# Nanobody mutations at the surface of a plasmid stabilization protein

The site on the target, a plasmid stabilization protein from the Microgenomates group, posed a mixed chemical problem. Aromatic and aliphatic side chains lay among charged and polar ones, on helices beside a strand, so a binder had to cover nonpolar surface while accommodating groups that prefer water. All structures and binding outcomes described here were computed, not measured.

Target sequence: MITVNFHKSFLKSYGKRIKNNQKLKLQAIDRVELFKTDRSNSLLKDHPLTGKKQGLRAFSITGDVRIVYHFVSDDFVEFLDIGSHNQVD

Starting nanobody (VHH): DVQLVESGGGLVQAGGSLRLSCAASGFTISRYFMYWGRQAPGKGREWVSGIDEDRGRIAYASSVKGRFTISRDNAKNTLYLQMNNLKPEDTALYYCAKVTWVDTFEIYWGQGTQVTVSS

Modelled complex:
Amino acid sequence: MITVNFHKSFLKSYGKRIKNNQKLKLQAIDRVELFKTDRSNSLLKDHPLTGKKQGLRAFSITGDVRIVYHFVSDDFVEFLDIGSHNQVD
Amino acid sequence: DVQLVESGGGLVQAGGSLRLSCAASGFTISRYFMYWGRQAPGKGREWVSGIDEDRGRIAYASSVKGRFTISRDNAKNTLYLQMNNLKPEDTALYYCAKVTWVDTFEIYWGQGTQVTVSS
């Protein structure tokens, strides 16, 4: 099971974009739980990022909303950003 | 110790109603985001309804909206799910969950209560 920490940048984006949308919050909770227990699940579309975001990864909350993260160690990640593809790119 | 104990499940005919309870101990439910989820045999977990801390703003999954009602009784430290017009596809293990979303992410679940809807 993966351990997740929130970077302050993630908390800022969450508060701005997600916190007041209860349905999106529930979707995020559900997908983060899936990420922690089965990161290879196809619903996540977990993938490395390229270009200026090289070294980071992302997975899907909805068709448009994603979380950007990186590994701190093999079973430990830090969430950096959450939002639509336009917001996090 | 955080504990969540679900009850009120059972066997019911389609069109019927059930009320689920989640008795919480070790924390105050109004201070946390709480939700009901369910897991049908051979399927992944899905969220059903949630209620946020403080104001108690509510969300429902589209599959249950208009049929299910989430509520909480802060004096009894208990979360409820009223389920009306039940359908066979509502058959699942129902569980309540406490979410911690501060500087890390943690979910605490109960053991769940089985709901079986016969046609």
């Amino acid at each position: 099971m993966i351990t997740v920490n929130f970077h302050k940048s993630f908390l800022k984006s969450y508060g701005k974009r997600i916190k007041n949308n209860q349905k999106l919050k529930l979707q995020a909770i559900d997908r983060v739980e899936l990420f922690k227990t089965d990161r290879s699940n196809s619903l996540l579309k977990d993938h490395p990022l390229t270009g200026k975001k090289q070294g980071l990864r992302a997975f899907s909350i909805t068709g448009d909303v994603r979380i950007v993260y990186h590994f701190v160690s093999d079973d430990f990640v830090e969430f950096l950003d959450i939002g639509s593809h336009n917001q996090v790119d | 110790d955080v504990q969540l104990v679900e009850s009120g499940g059972g066997l019911v005919q389609a069109g019927g109603s059930l009320r689920l309870s989640c008795a919480a101990s070790g924390f105050t439910i109004s201070r946390y985001f709480m939700y009901w989820g369910r897991q049908a045999p051979g399927k992944g977990r899905e969220w059903v309804s949630g209620i946020d801390e403080d104001r108690g703003r509510i969300a429902y999954a589209s599959s249950v909206k208009g049929r299910f009602t989430i509520s909480r009784d802060n004096a009894k430290n208990t979360l409820y799910l009223q389920m009306n017009n039940l359908k066979p596809e509502d058959t699942a293990l129902y569980y309540c969950a406490k979410v911690t979303w501060v500087d890390t992410f943690e979910i605490y679940w109960g053991q769940g209560t089985q709901v079986t809807v016969s046609s």

Residues are numbered sequentially along each chain, not by an antibody scheme. Each trial was compared with the reference, meaning the best design up to that point.

## 1. F33L

Binder F33, in CDR1, lay against target K25, L26 and I29. The predicted binding outlook for F33L was positive, and the mutation was carried forward. Leucine kept all three contacts. Binder D52 exchanged a hydrogen bond to target Q22 for a salt bridge with K25, and binder S62 gained a hydrogen bond to target K23. The smaller side chain may have let these polar groups settle into place.

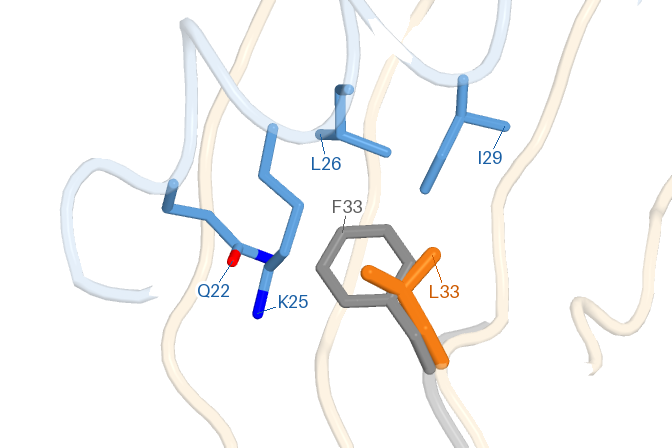
F33L is shown with the old side chain in gray, the new one in orange, and target Q22, K25, L26 and I29 in blue. These views use one predicted model apiece and draw its polar contacts as dashes; the text goes by what most predictions agree on, which may be fewer bonds.

## 2. D52P

Binder D52, in CDR2, touched target Q22 and paired with K25. D52P showed a large loss in predicted affinity, and the complex could not be modelled reliably. Proline removed the charge and may also have distorted the loop.

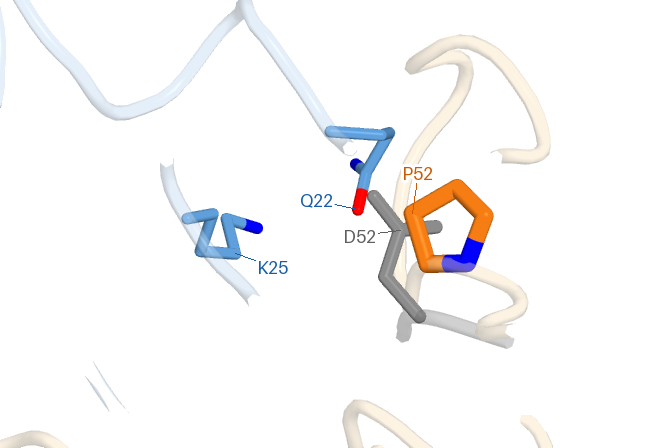
D52P is shown with target Q22 and K25.

## 3. Y35H

Y35H altered a CDR1 residue that covered target L26 and I29. It was predicted to hurt binding severely. No dependable binding geometry emerged, but the smaller, more polar histidine plausibly suited these aliphatic residues poorly.

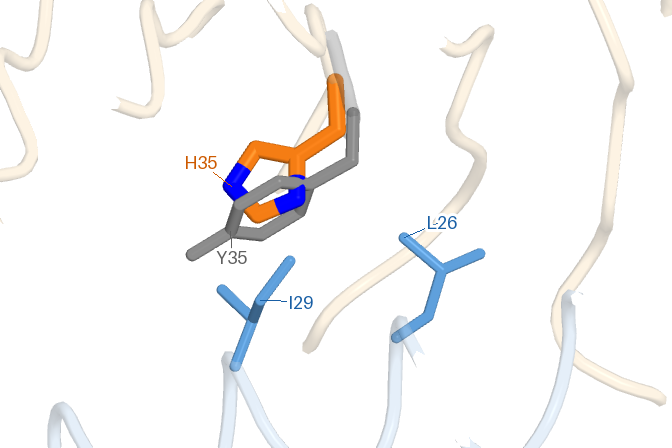
Y35H is shown with target L26 and I29.

## 4. W101F

Binder W101, in CDR3, sat among target F6, F10, Y14 and I29. Relative to the reference, W101F was predicted to bind about equally well, and it was not adopted. Phenylalanine kept F6 and Y14, lost F10 and I29, and reached L11, perhaps an even exchange of nonpolar surface.

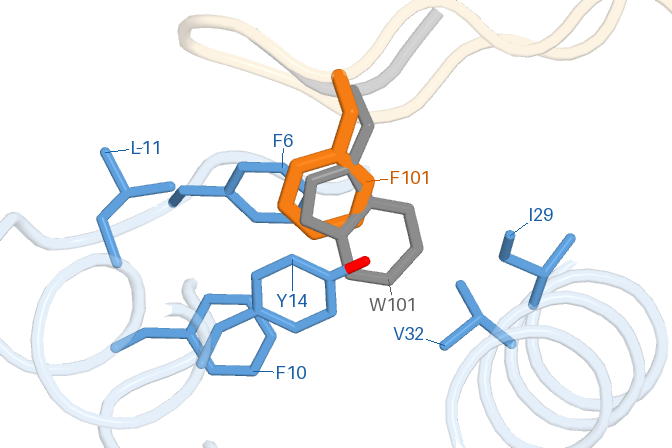
W101F is shown with target F6, F10, L11, Y14, I29 and V32.

## 5. V99I

Binder V99, in CDR3, rested on target I29. When V99I was applied, predicted binding went down. Isoleucine still met I29, while a hydrogen bond from binder W47 to target Q27 disappeared. The extra carbon may have crowded the interface, although the contacts did not establish a cause.

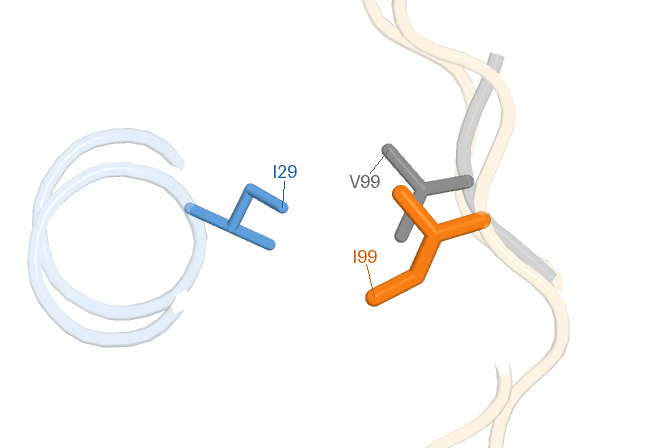
V99I is shown with target I29.

## 6. W101Y

W101Y replaced the binder tryptophan that contacted target F6, F10, Y14 and I29. The computed verdict was a greatly impaired binder, whose placement on the target was uncertain. Since phenylalanine had been tolerated, the likely problem was the added hydroxyl, which is costly to bury without a hydrogen-bond partner.

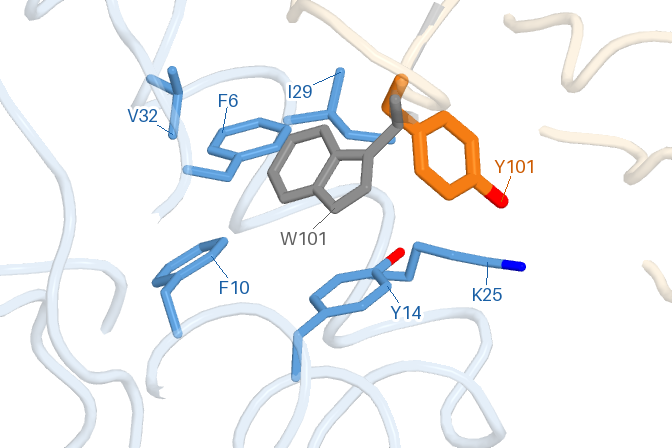
W101Y is shown with target F6, F10, Y14, K25, I29 and V32.

## 7. D103T

Binder D103, in CDR3, shared a main-chain hydrogen bond with F6 of the target strand. The modelled outlook for D103T was favorable, and it joined F33L in the reference. Threonine kept that bond, and binder W101 gained contact with target V32, although binder W47 lost its hydrogen bond to target Q27. Threonine's preference for extended backbones may have helped seat this version of the loop.

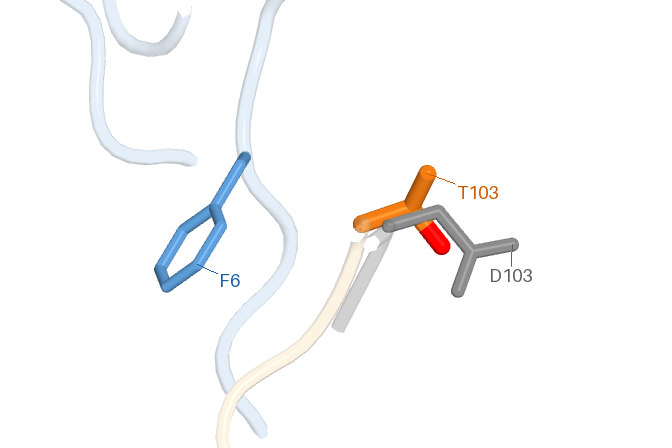
D103T is shown with target F6.

## 8. F105L

Binder F105, in CDR3, spanned target F6, I29, V32, E33 and K36. F105L gave a gain in predicted affinity and was retained. Leucine gave up F6 but stayed against I29, V32 and E33, and a backbone hydrogen bond replaced the packing with K36. A more compact hydrophobic group probably fitted the helix better.

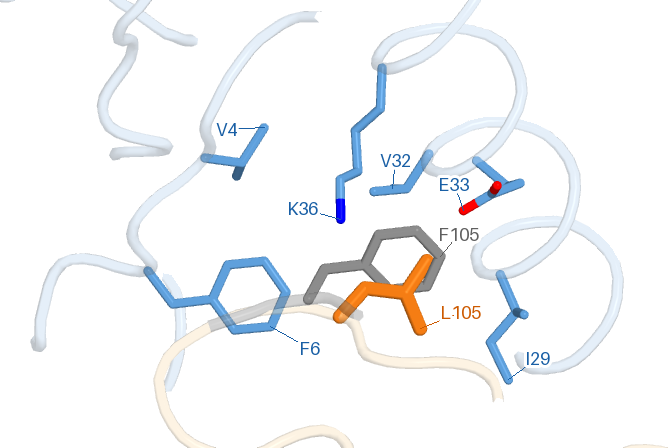
F105L is shown with target V4, F6, I29, V32, E33 and K36.

## 9. W101F

W101F was next made in the F33L+D103T+F105L reference, where the tryptophan touched target F6, F10, Y14, I29 and V32. It was predicted to hurt binding. Phenylalanine kept the aromatic partners but lost I29 and V32, without the L11 contact seen in trial 4. The intervening CDR3 mutations may have made the larger ring more valuable, though their separate roles were not resolved.

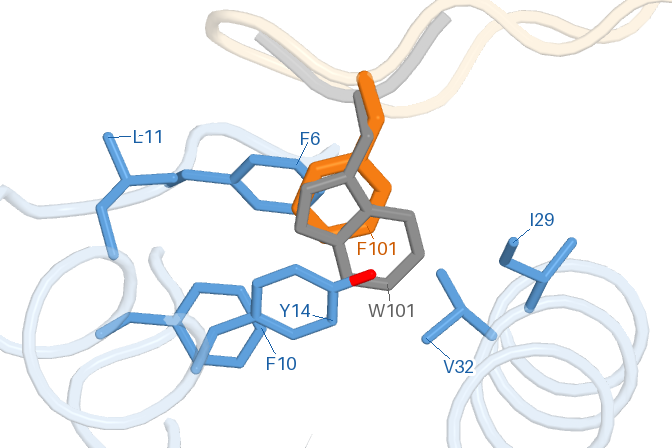
W101F is shown with target F6, F10, L11, Y14, I29 and V32.

## 10. T103D

T103D restored the original residue where binder T103 bonded to the main chain of target F6. The variant was expected to bind about as well as the reference, so threonine stayed. The hydrogen bond persisted. Threonine's earlier advantage apparently depended on context and faded once F105L was present.

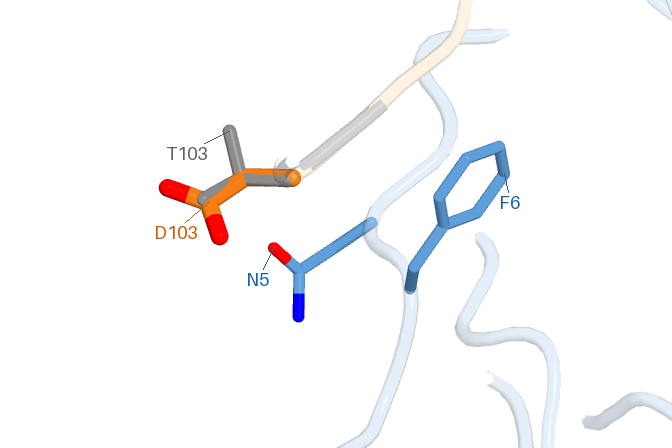
T103D is shown with target N5 and F6.

## 11. R57Y

Binder R57, in CDR2, hydrogen-bonded to target N20 and lay against Q22, close to the like charge of K25. With R57Y applied, predicted binding fell. Tyrosine only grazed Q22 and made no bond to N20. These losses presumably outweighed any relief of charge repulsion.

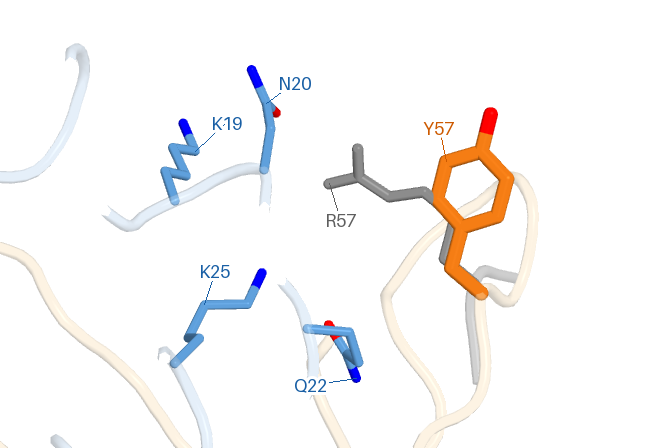
R57Y is shown with target K19, N20, Q22 and K25.

## 12. L105A

Binder L105 contacted target I29, V32 and E33, with a backbone hydrogen bond to K36. For L105A, the computed verdict was a weaker binder. Alanine kept the K36 bond but traded its helix packing for target V4 and F6, adding a main-chain bond to V4. Binder Y35 gained target I29, while binder W101 lost target F10 and binder T104 lost its bond to V4. Alanine was probably too small to hold the loop against the helix.

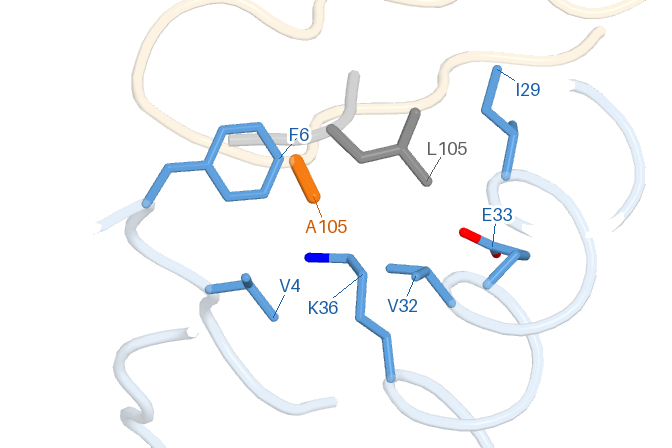
L105A is shown with target V4, F6, I29, V32, E33 and K36.

## 13. A59F

Binder A59, in CDR2, fitted against target Q22 and K23. The predicted outlook for A59F was negative. Phenylalanine touched Q22 and L26, and binder S62 lost its hydrogen bond to target K23. Binder W47 lost its packing with target K23 and D30, though it gained a hydrogen bond to D30. The bulky ring seemed to disturb the neighboring framework contacts.

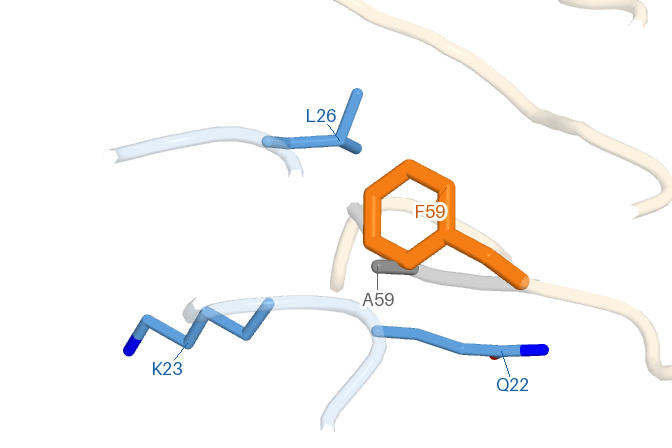
A59F is shown with target Q22, K23 and L26.

## 14. D52T

In the reference, binder D52 formed a salt bridge with target K25. D52T produced a large loss in computed affinity. Threonine touched only Q22, while binder R57 lost its hydrogen bond to target N20 and no longer lay near K25. Besides pairing with the lysine, aspartate may have offset the repulsion between it and R57.

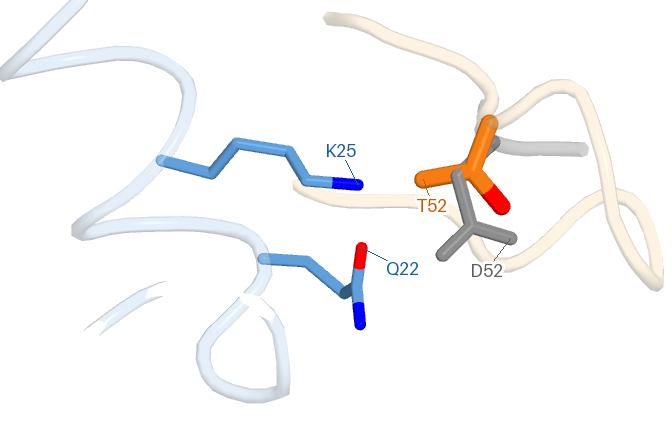
D52T is shown with target Q22 and K25.

## 15. D52N

D52N replaced the binder carboxylate paired with target K25 by a neutral amide of similar shape. It was predicted to weaken binding. Asparagine touched and hydrogen-bonded to target Q22, the salt bridge vanished, and binder R57 again sat away from K25. The bond from R57 to target N20 survived, which may explain why the penalty was smaller than with threonine.

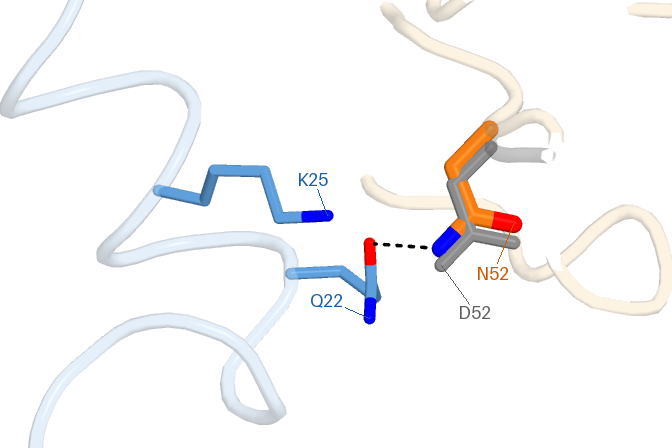
D52N is shown with target Q22 and K25.

## 16. T103L

Binder T103 met target F6 through a main-chain hydrogen bond. Relative to the reference, T103L was predicted to bind worse. The bond remained, so the contacts did not explain the decline.

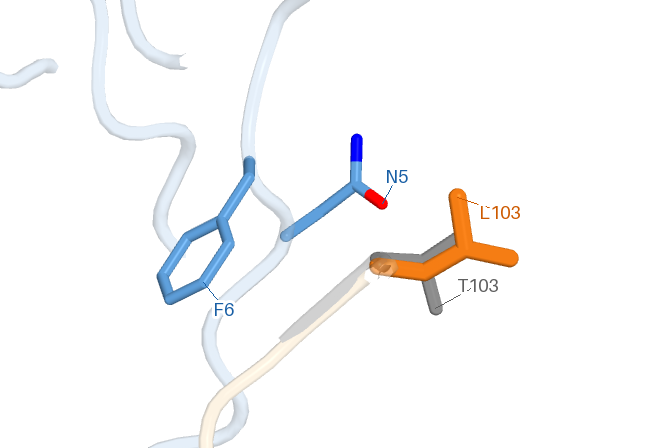
T103L is shown with target N5 and F6.

## The best design and what the target favored

The best design was F33L+D103T+F105L. It had a confidently modelled interface and was predicted to bind far better than the starting nanobody.

Final sequence: DVQLVESGGGLVQAGGSLRLSCAASGFTISRYLMYWGRQAPGKGREWVSGIDEDRGRIAYASSVKGRFTISRDNAKNTLYLQMNNLKPEDTALYYCAKVTWVTTLEIYWGQGTQVTVSS

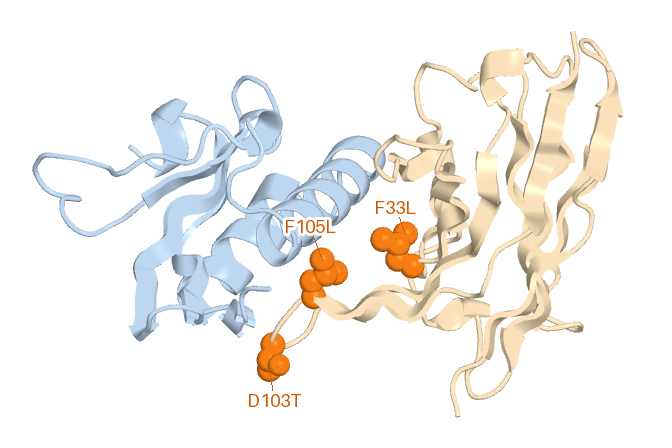
The final complex is shown with the target in pale blue, the binder in pale orange, and the side chains that differ from the start as orange spheres.

The predictions favored hydrophobic side chains of closely matched size. Binder W101 bridged the target's aromatic cluster (F6, F10 and Y14) and its helical I29 and V32, and phenylalanine matched it only in an earlier background. Leucine was preferred to phenylalanine at binder positions 33 and 105, while binder Y35 and V99 covered target L26 and I29, respectively.

At the polar end of the site, the models favored aspartate at binder position 52 opposite target K25, with arginine at 57 reaching target N20. A small residue at binder position 59 appeared to leave room for the framework contacts of W47 and S62. Binder positions 103 and 104 bonded to the backbone of the target strand, and threonine and aspartate ultimately served about equally at 103.

The predictions argued most strongly against proline or threonine at binder position 52, histidine at 35 and tyrosine at 101. They also disfavored asparagine at 52, tyrosine at 57, added bulk at 59, 99 or 103, and shortening the side chain at 105 to alanine.